# Antibody swaps against a Leuconostoc bacteriocin immunity protein

Target, a bacteriocin immunity protein from Leuconostoc (possibly one domain of it): MNSQKQQLWDNMSVLVTDNTLSEMEKEILGIANKALRGGLDEEMIAIDLKHELSFLSSNQPLSKNMGPFLTELSRLYLDYDRRDNMSI

Starting antibody Fv: VH: QVQLVQSGAEVKKPGASVKVSCKASGYDFTDYYINWVRQATGQGLEWMGWIDLDTGSTGYAQKFQGRVTMTRNTSISTAYMELSSLRSEDTAVYYCARLDYPFFRRYLAYWGQGTTVTVSS VL: QSVLTQPPSVSAAPGQKVTISCSGSSSIFGNFGVSWYQQLPGTAPKLLIYDNNKRASGIPDRFSGSKSGTSATLGITGLQTGDEADYYCGTRQSRSPAGGVFGGGTKLTVL

Modelled complex:
């Protein structure tokens, strides 16, 4: 994992405790953070995290501090998409 | 091997509280959420809530808001569910289950054996 | 009543095939994976299928799952008397990725 990707995930671990985030945003980031600490593939976490935040944003505006995180997440993991058979 | 062992059966009167324990082994306790699920006699499974075992954060089903408290003691790998102001309708088997969700694909792979709670006057 | 609808019972003879349906709203089924649980008499539920069609570890391939639109299906072939149980579908609640919801359950009888 390159240093820009490592910094992204380090920023997420701080963002999980940001009390300006909604409860739903903190829950989504908390699940992703646990998956990352559990040693799961960060590329797969990124794909699912983009999906979850996109779904959440279609129902309500994201908090201001989520914007920079989502922008950087999307930039660093641009070419991945979610498919049922990708893990094969 | 992952194992969830729950406390024994409880008999309570209406208006009392019950606290059910769930001791986990075979994995890193704080790496997963615990869900609590109940089942009244002859009824289906009913989701009660979740606890993040690392932070202690919780989310409760609306039906149980104000009556349920989920806690944990990480030093003994044990989760707790306390239900207050008990009514006869709360008579059920109460289960803890580990939530597996590494990709938001939520499923309950490991269940405790269940704790029967009987509320009778 | 449950937000996920299952038939209350199904039955078939040993060796036959049965399907159990689970239906819900587009806001639930259109966005999330479905899991299936078997509950043998007097026991805790056991995971059979997760993420629509993936078998849990140790589950034989005569159990299968699928999802299309607002409906999911558990298929069981080569029915055995030991398959008599209650079967539940489950998925996450739309508002909470850690929260869940179950169907009302289906009693399978093997005659």
């Amino acid at each position: 994992m390159n240093s820009q990707k490592q910094q992204l995930w380090d920023n997420m671990s701080v963002l999980v405790t940001d009390n300006t985030l909604s409860e739903m945003e903190k829950e989504i980031l908390g699940i992703a953070n646990k998956a990352l600490r559990g040693g799961l593939d960060e590329e797969m976490i990124a794909i699912d995290l983009k999906h979850e935040l996109s779904f959440l944003s279609s129902n309500q505006p994201l908090s201001k501090n989520m914007g920079p995180f989502l922008t950087e997440l999307s930039r660093l993991y641009l070419d991945y998409d979610r498919r049922d058979n990708m893990s094969i | 091997q992952v194992q969830l062992v729950q406390s024994g059966a409880e008999v309570k009167k209406p208006g009392a509280s019950v606290k059910v324990s769930c001791k986990a082994s075979g994995y890193d306790f704080t790496d997963y959420y615990i869900n609590w699920v109940r089942q009244a006699t002859g009824q289906g499974l009913e989701w009660m809530g979740w606890i993040d075992l690392d932070t202690g954060s919780t989310g409760y089903a609306q039906k149980f808001q104000g009556r349920v408290t989920m806690t944990r003691n990480t030093s003994i790998s044990t989760a707790y569910m306390e239900l207050s102001s008990l009514r006869s309708e709360d008579t059920a088997v109460y289960y803890c289950a580990r939530l597996d969700y590494p990709f938001f694909r939520r499923y309950l792979a490991y269940w405790g054996q269940g704790t029967t709670v009987t509320v009778s006057s | 009543q449950s937000v996920l609808t299952q038939p209350p019972s199904v039955s078939a003879a040993p060796g036959q095939k049965v399907t159990i349906s689970c239906s819900g709203s587009s806001s639930i089924f259109g966005n999330f994976g479905v899991s299936w649980y078997q509950q043998l008499p007097g026991t805790a539920p056991k995971l059979l299928i997760y993420d629509n069609n993936k078998r849990a570890s140790g589950i034989p391939d005569r159990f299968s799952g699928s999802k299309s639109g607002t409906s999911a299906t558990l298929g069981i072939t080569g029915l055995q008397t030991g398959d008599e149980a209650d079967y539940y579908c489950g998925t996450r609640q739309s508002r909470s990725p850690a929260g869940g919801v179950f169907g009302g359950g289906t009693k399978l009888t093997v005659l």

The site is mostly helical. Target I28, I31, L40, M44, I45, L49 and F55 offer hydrophobic surface, among acidic E23, E27, D48 and E52 and basic K26, K34 and R37.

Binder residues are marked heavy or light and numbered sequentially along each chain; unmarked residues belong to the target. Each design is made from the baseline, the best design so far, and compared with it. All structures and outcomes here are computed predictions, and real binding may differ.

## Design 1

Does heavy W50L with light N31L/A98G retain, exceed or fall short of the starting antibody's binding?

Prediction: It falls far short. In the baseline, heavy W50 rests against E27, the light A98 backbone hydrogen-bonds to E27, and light N31 lies against F55. Disturbing both E27 partners may be costly, but the variant has no reliable pose to confirm this.

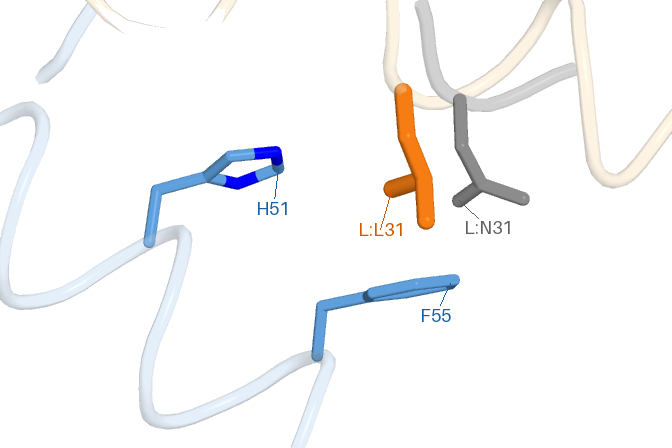
Light N31L laid onto the earlier pose, with the old side chain gray, the new one orange, and target H51 and F55 blue. Throughout, dashed lines are the polar contacts of just the one model drawn; some don't hold up in repeat predictions, and the text doesn't count them.

## Design 2

A quick check on light N31V/S94Y: gain, loss or wash?

Prediction: A loss. Light N31 leans on F55, which light S94 only grazes. A branched valine and a bulky tyrosine might crowd that ring, though their placement is uncertain.

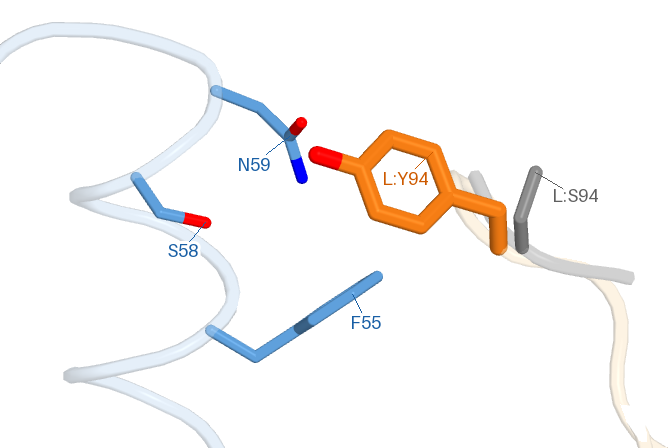
Light S94Y laid onto the earlier pose, with target F55, S58 and N59.

## Design 3

Can light S96H/P97F/A98N be regarded as beneficial for engaging the target?

Prediction: No, it is detrimental. This stretch of CDR-L3 hydrogen-bonds to E27 through light S96 and the light A98 backbone, while light P97 covers E27 and I31. The new contacts are unresolved, but enlarging all three residues and removing a rigid proline could distort the loop.

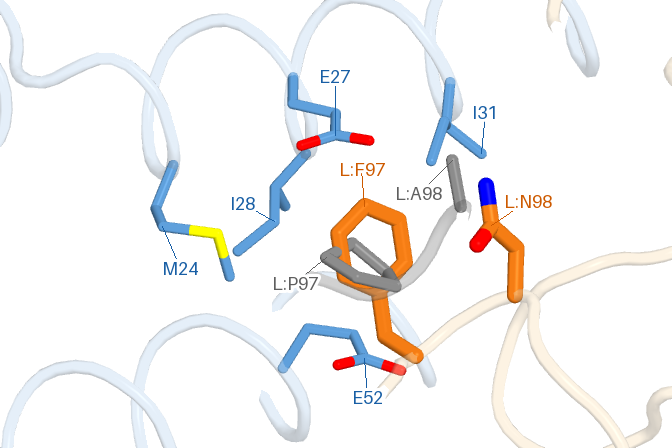
Light P97F/A98N with target M24, E27, I28, I31 and E52.

## Design 4

Would you expect heavy Y101L with light S96F to destabilise the complex?

Prediction: Yes, it is likely destabilised severely. Heavy Y101 has no consistent target contact, whereas light S96 makes a hydrogen bond to E27 that a phenylalanine side chain cannot. No dependable pose emerges, and either swap could be responsible.

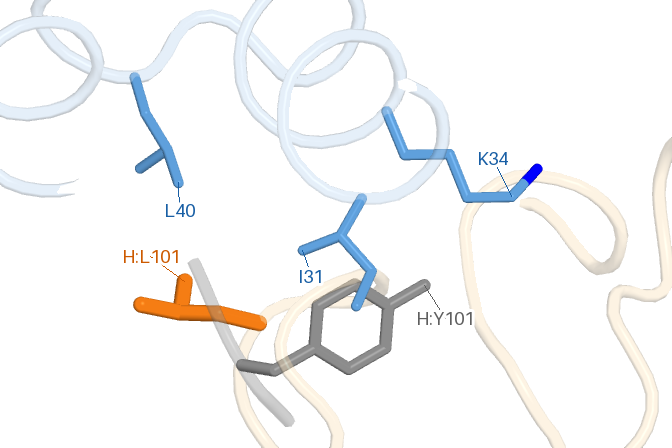
Heavy Y101L laid onto the earlier pose, with target I31, K34 and L40.

## Design 5

In brief, what is the expected effect of heavy D31S/D54Q/F103P?

Prediction: It is expected to diminish binding greatly. Heavy D31 brushes K34, heavy D54 forms salt bridges with K34 and R37, and heavy F103 sits against I45 and D48. The variant cannot be placed reliably. Removing two negative charges beside a basic patch may hurt, as may constraining CDR-H3 with another proline.

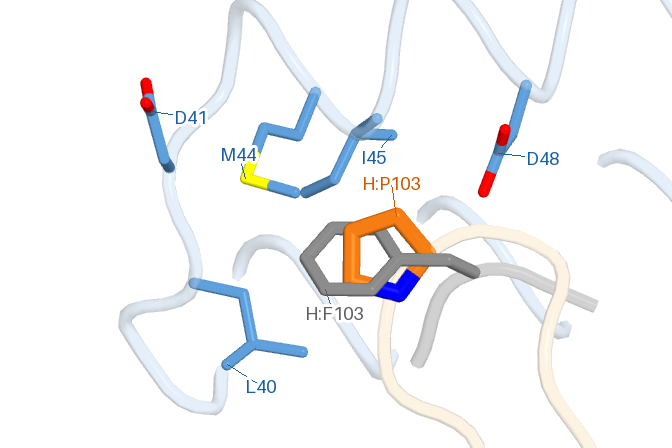
Heavy F103P laid onto the earlier pose, with target L40, D41, M44, I45 and D48.

## Design 6

A colleague thinks heavy F104Y with light N31W/P97D binds more poorly than the baseline. Is that so?

Prediction: Yes, modelled binding is weaker. In the baseline, heavy F104 meets D48 and E52, light N31 meets F55, and light P97 meets E27 and I31. An aspartate beside E27 could be repelled, although the new arrangement is uncertain.

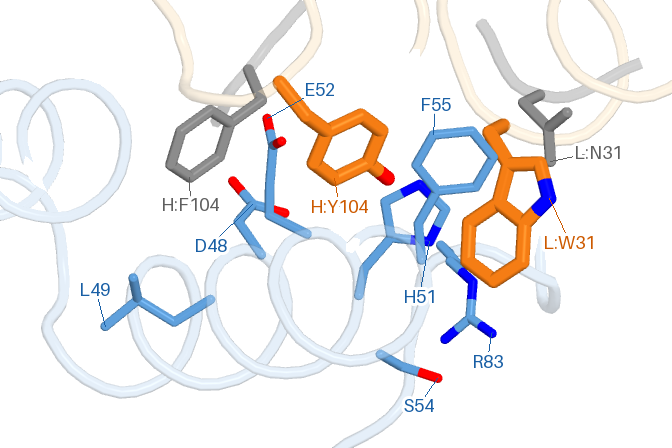
Heavy F104Y and light N31W with target D48, L49, H51, E52, S54, F55 and R83.

## Design 7

Does heavy S57R with light A98L retain, exceed or fall short of the baseline's binding?

Prediction: It exceeds it, and both swaps enter the baseline. Heavy S57 has no regular partner, but arginine reaches E23 to form a salt bridge. Light 98 trades its backbone hydrogen bond to E27 for leucine packing against E27 and I31. Elsewhere, heavy W50 loses its E27 packing, and heavy F104 exchanges packing on E52 for a backbone hydrogen bond. The charge pair, the added hydrophobic cover or both may explain the gain.

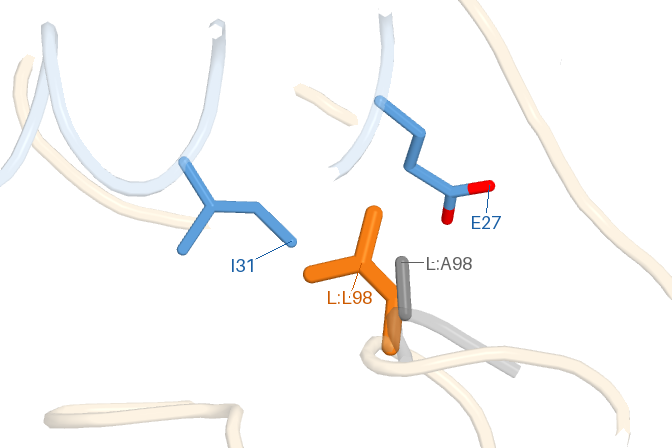
Light A98L with target E27 and I31.

## Design 8

Heavy D52E with light S94K/L98G: gain, loss or wash?

Prediction: A large loss. In the baseline, heavy D52 pairs with K34, light S94 touches F55, and light L98 covers E27 and I31. The variant settles into no clear pose. Glycine removes the leucine's packing surface, and glutamate, though still acidic, may be too long for the K34 salt bridge.

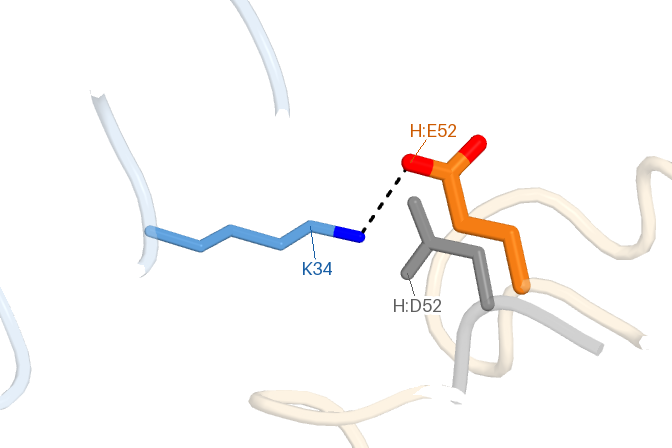
Heavy D52E with target K34.

## Design 9

Is light F32T/R92Q/L98Y beneficial for engaging the target?

Prediction: No, it is strongly detrimental. The swaps remove the light F32 ring that lies against F55 and the light R92 charge that pairs with E52. Tyrosine may also be too bulky where light L98 meets E27 and I31. Without a trustworthy pose, these explanations remain tentative.

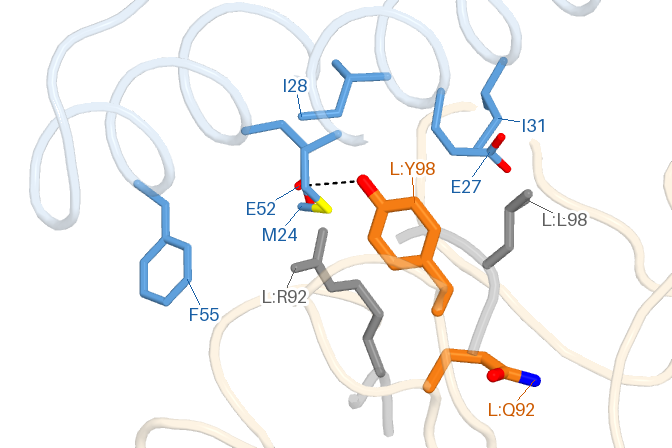
Light R92Q/L98Y with target M24, E27, I28, I31, E52 and F55.

## Design 10

Would you expect heavy Y33F with light S96R to destabilise the complex?

Prediction: Yes, probably by a wide margin. Heavy Y33 rests on K34, while light S96 only skims M24 and E27 in this baseline. Arginine might seem suited to E27, yet no convincing pose forms. Its bulk may be a problem, or the missing tyrosine hydroxyl may matter.

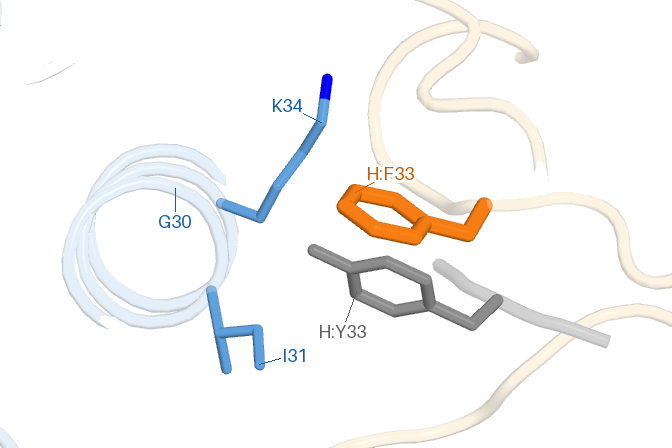
Heavy Y33F with target G30, I31 and K34.

## Design 11

What effect is heavy F103V with light Q93G expected to have?

Prediction: It is expected to enhance binding, and both swaps are carried forward. Heavy F103 contacts I28, I31, A32, D48 and E52; in a shifted pose, the smaller valine sits against M44, I45 and D48. Heavy Y101 moves from L40 to I31, heavy F104 gains I28 and leaves H51, heavy P102 leaves I31, and heavy W50 regains E27.

Valine may let CDR-H3 settle better on the hydrophobic surface. Light 93 has no stable target contact before or after, but glycine could contribute through loop flexibility.

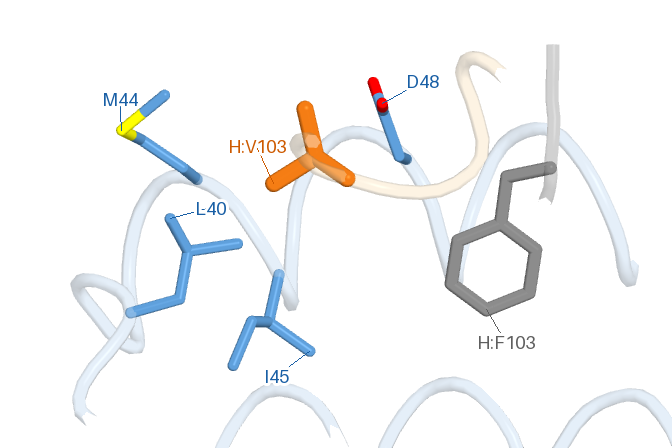
Heavy F103V, with the old binder laid onto the new pose beside target L40, M44, I45 and D48.

## Design 12

Is it true that heavy Y33G/R105N binds more poorly than the baseline?

Prediction: Yes, computed binding is far weaker. Heavy Y33 covers I31 and K34, and glycine keeps neither contact. Heavy R105 forms a salt bridge with D48, whereas neutral asparagine only grazes D48 and R82. Heavy D54 gains packing and a salt bridge with K34, apparently too little to compensate.

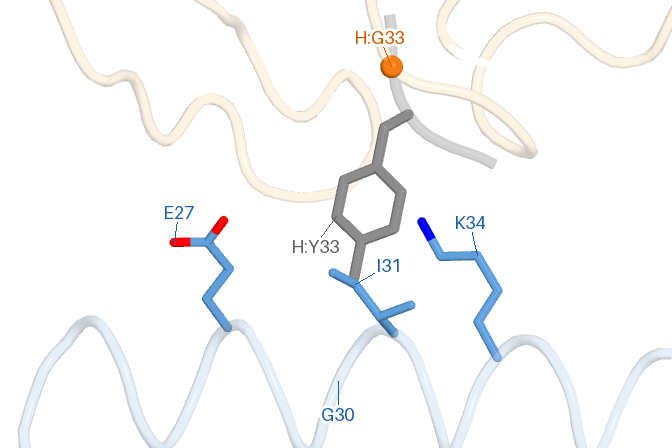
Heavy Y33G with target E27, G30, I31 and K34.

## Design 13

Does heavy Y101F with light R95N retain, exceed or fall short of the baseline's binding?

Prediction: It roughly retains it, so the baseline stays. Either ring at heavy 101 lies against I31, suggesting that the hydroxyl is dispensable, and either residue at light 95 merely brushes M24. New packing of heavy P102 on M44 and heavy R105 on D48 brings no clear net benefit.

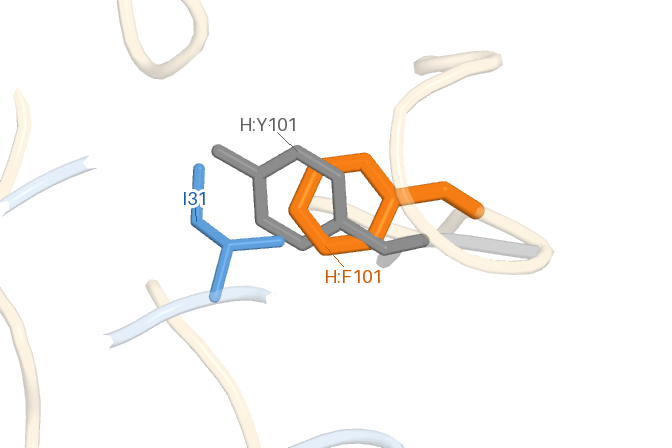
Heavy Y101F with target I31.

## Design 14

A quick check on heavy R57D with light F32L/L98Y: gain, loss or wash?

Prediction: A large loss. Heavy R57 now lies against the similarly charged K26, so aspartate looks plausible, but it could be repelled by E23. Light F32 spans H51, E52 and F55, and light L98 covers E27 and I31. Their replacements may fit poorly, though the variant's contacts cannot be assigned.

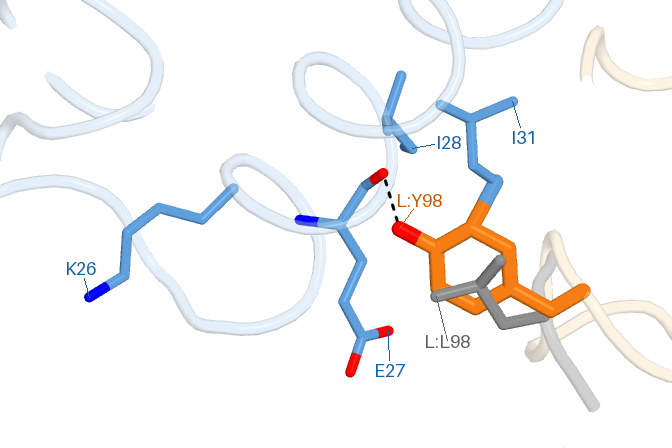
Light L98Y with target K26, E27, I28 and I31.

## Design 15

Can heavy D31S with light S96K be regarded as beneficial?

Prediction: No, it is highly detrimental. Light S96 hydrogen-bonds to E27 in this baseline, and heavy D31 just reaches K34. The new pose is uncertain. Lysine may be too long for the serine's place, and losing the aspartate may weaken attraction to the basic patch.

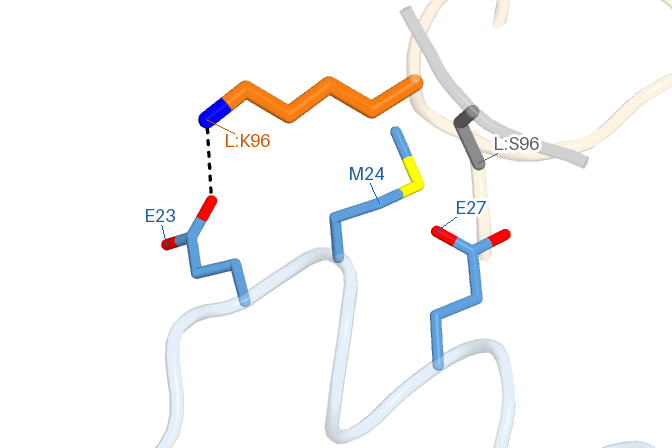
Light S96K with target E23, M24 and E27.

## Design 16

Would you expect heavy D31S with light F32N to destabilise the complex?

Prediction: Yes, it is likely much less stable. Light F32 lies across H51, E52 and F55, but asparagine holds none of them, and neighbouring light N31 loses its backbone hydrogen bond to H51. Heavy 31 stays peripheral, skimming K34 and now R37. Lost aromatic packing is a plausible cause, although every design containing heavy D31S also fares badly.

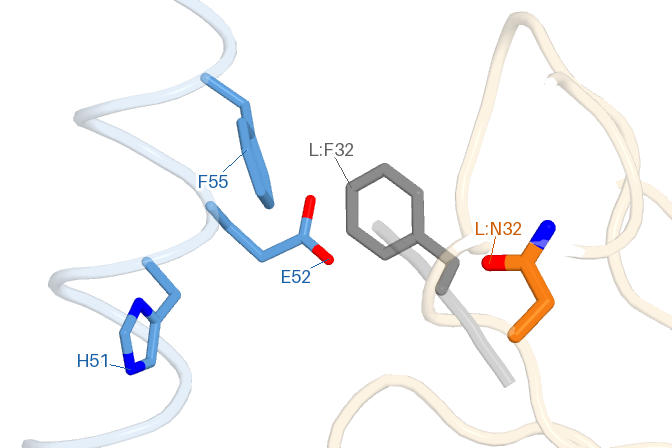
Light F32N with target H51, E52 and F55.

## Design 17

In short, how should heavy D54Q with light N31W affect binding?

Prediction: It is expected to diminish binding. Heavy 54 exchanges a salt bridge with R37 for a hydrogen bond to K34. Tryptophan at light 31 keeps the H51 and F55 contacts and adds target S54, while light L98 loses its E27 packing. The extra aromatic surface seems not to offset these losses.

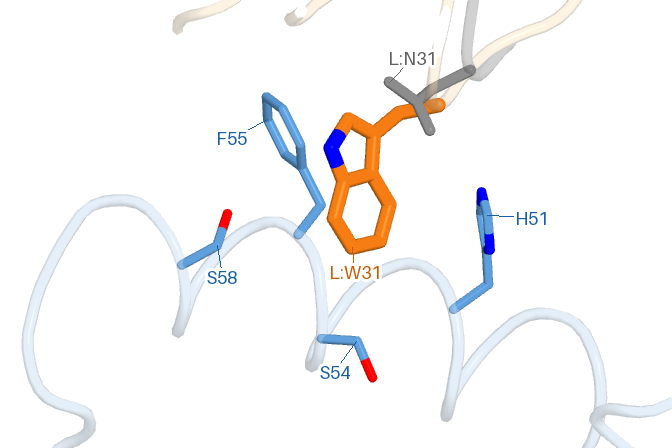
Light N31W with target H51, S54, F55 and S58.

## Design 18

A colleague thinks heavy Y101F/P102I with light N31R binds more poorly than the baseline. Do you agree?

Prediction: No, it is modelled to bind more strongly, and all three swaps are kept. Heavy 101 stays against I31, and heavy 102 goes from grazing L40 and D48 to grazing M44. Light 31 keeps F55 but loses H51, and light F32 loses H51 and E52.

These contacts do not explain the gain. Heavy Y101F also appears in the neutral design 13, which hints at a contribution from the other swaps without isolating either.

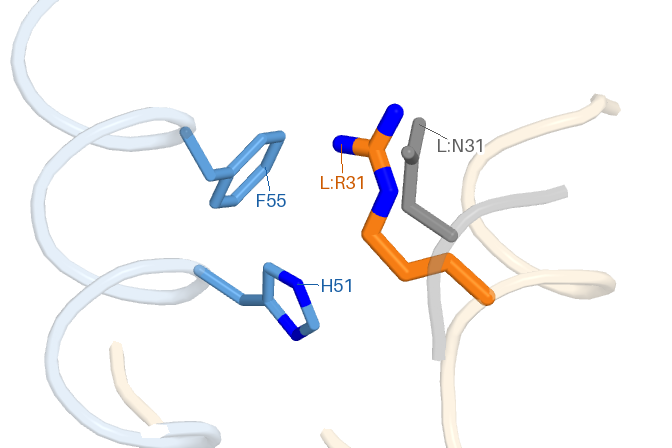
Light N31R with target H51 and F55.

## The resulting antibody

Design 18 is the best overall: VH: QVQLVQSGAEVKKPGASVKVSCKASGYDFTDYYINWVRQATGQGLEWMGWIDLDTGRTGYAQKFQGRVTMTRNTSISTAYMELSSLRSEDTAVYYCARLDFIVFRRYLAYWGQGTTVTVSS VL: QSVLTQPPSVSAAPGQKVTISCSGSSSIFGRFGVSWYQQLPGTAPKLLIYDNNKRASGIPDRFSGSKSGTSATLGITGLQTGDEADYYCGTRGSRSPLGGVFGGGTKLTVL

It carries heavy S57R/Y101F/P102I/F103V and light N31R/Q93G/A98L. It is predicted to be far better than the start, with a confidently modelled interface.

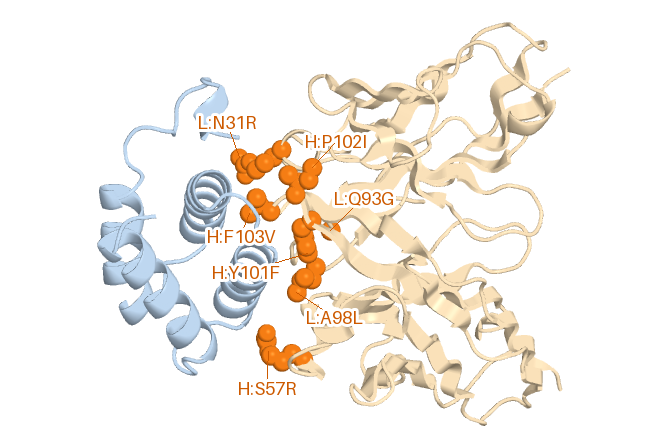
The whole final complex, with the target pale blue, the binder pale orange, and side chains that differ from the start as orange spheres.

## What this target wants

The predictions favor a hydrophobic centre. Heavy Y33, F101 and F104 and light P97 and L98 gather around I31, with heavy F104 also reaching I28 and L49. Compact heavy V103 fits against L40, M44 and I45. Nearby, F55 is covered by the light F32 ring and the long side chains of light R31 and R92.

Around this centre, they favor complementary charges: acidic heavy D52 and D54 for target K34 and R37, and arginines at heavy 57, heavy 105 and light 92 for target E23, D48 and E52, respectively. E27 takes a hydrogen bond from small, polar light S96 and packing from heavy W50 and light L98.

The predictions disfavor enlarging light 96, removing the ring at heavy 33 or light 32, placing glycine or tyrosine at light 98, and neutralising heavy D31 or the salt-bridging residues. Because every design combines swaps, each preference for a single position remains an inference.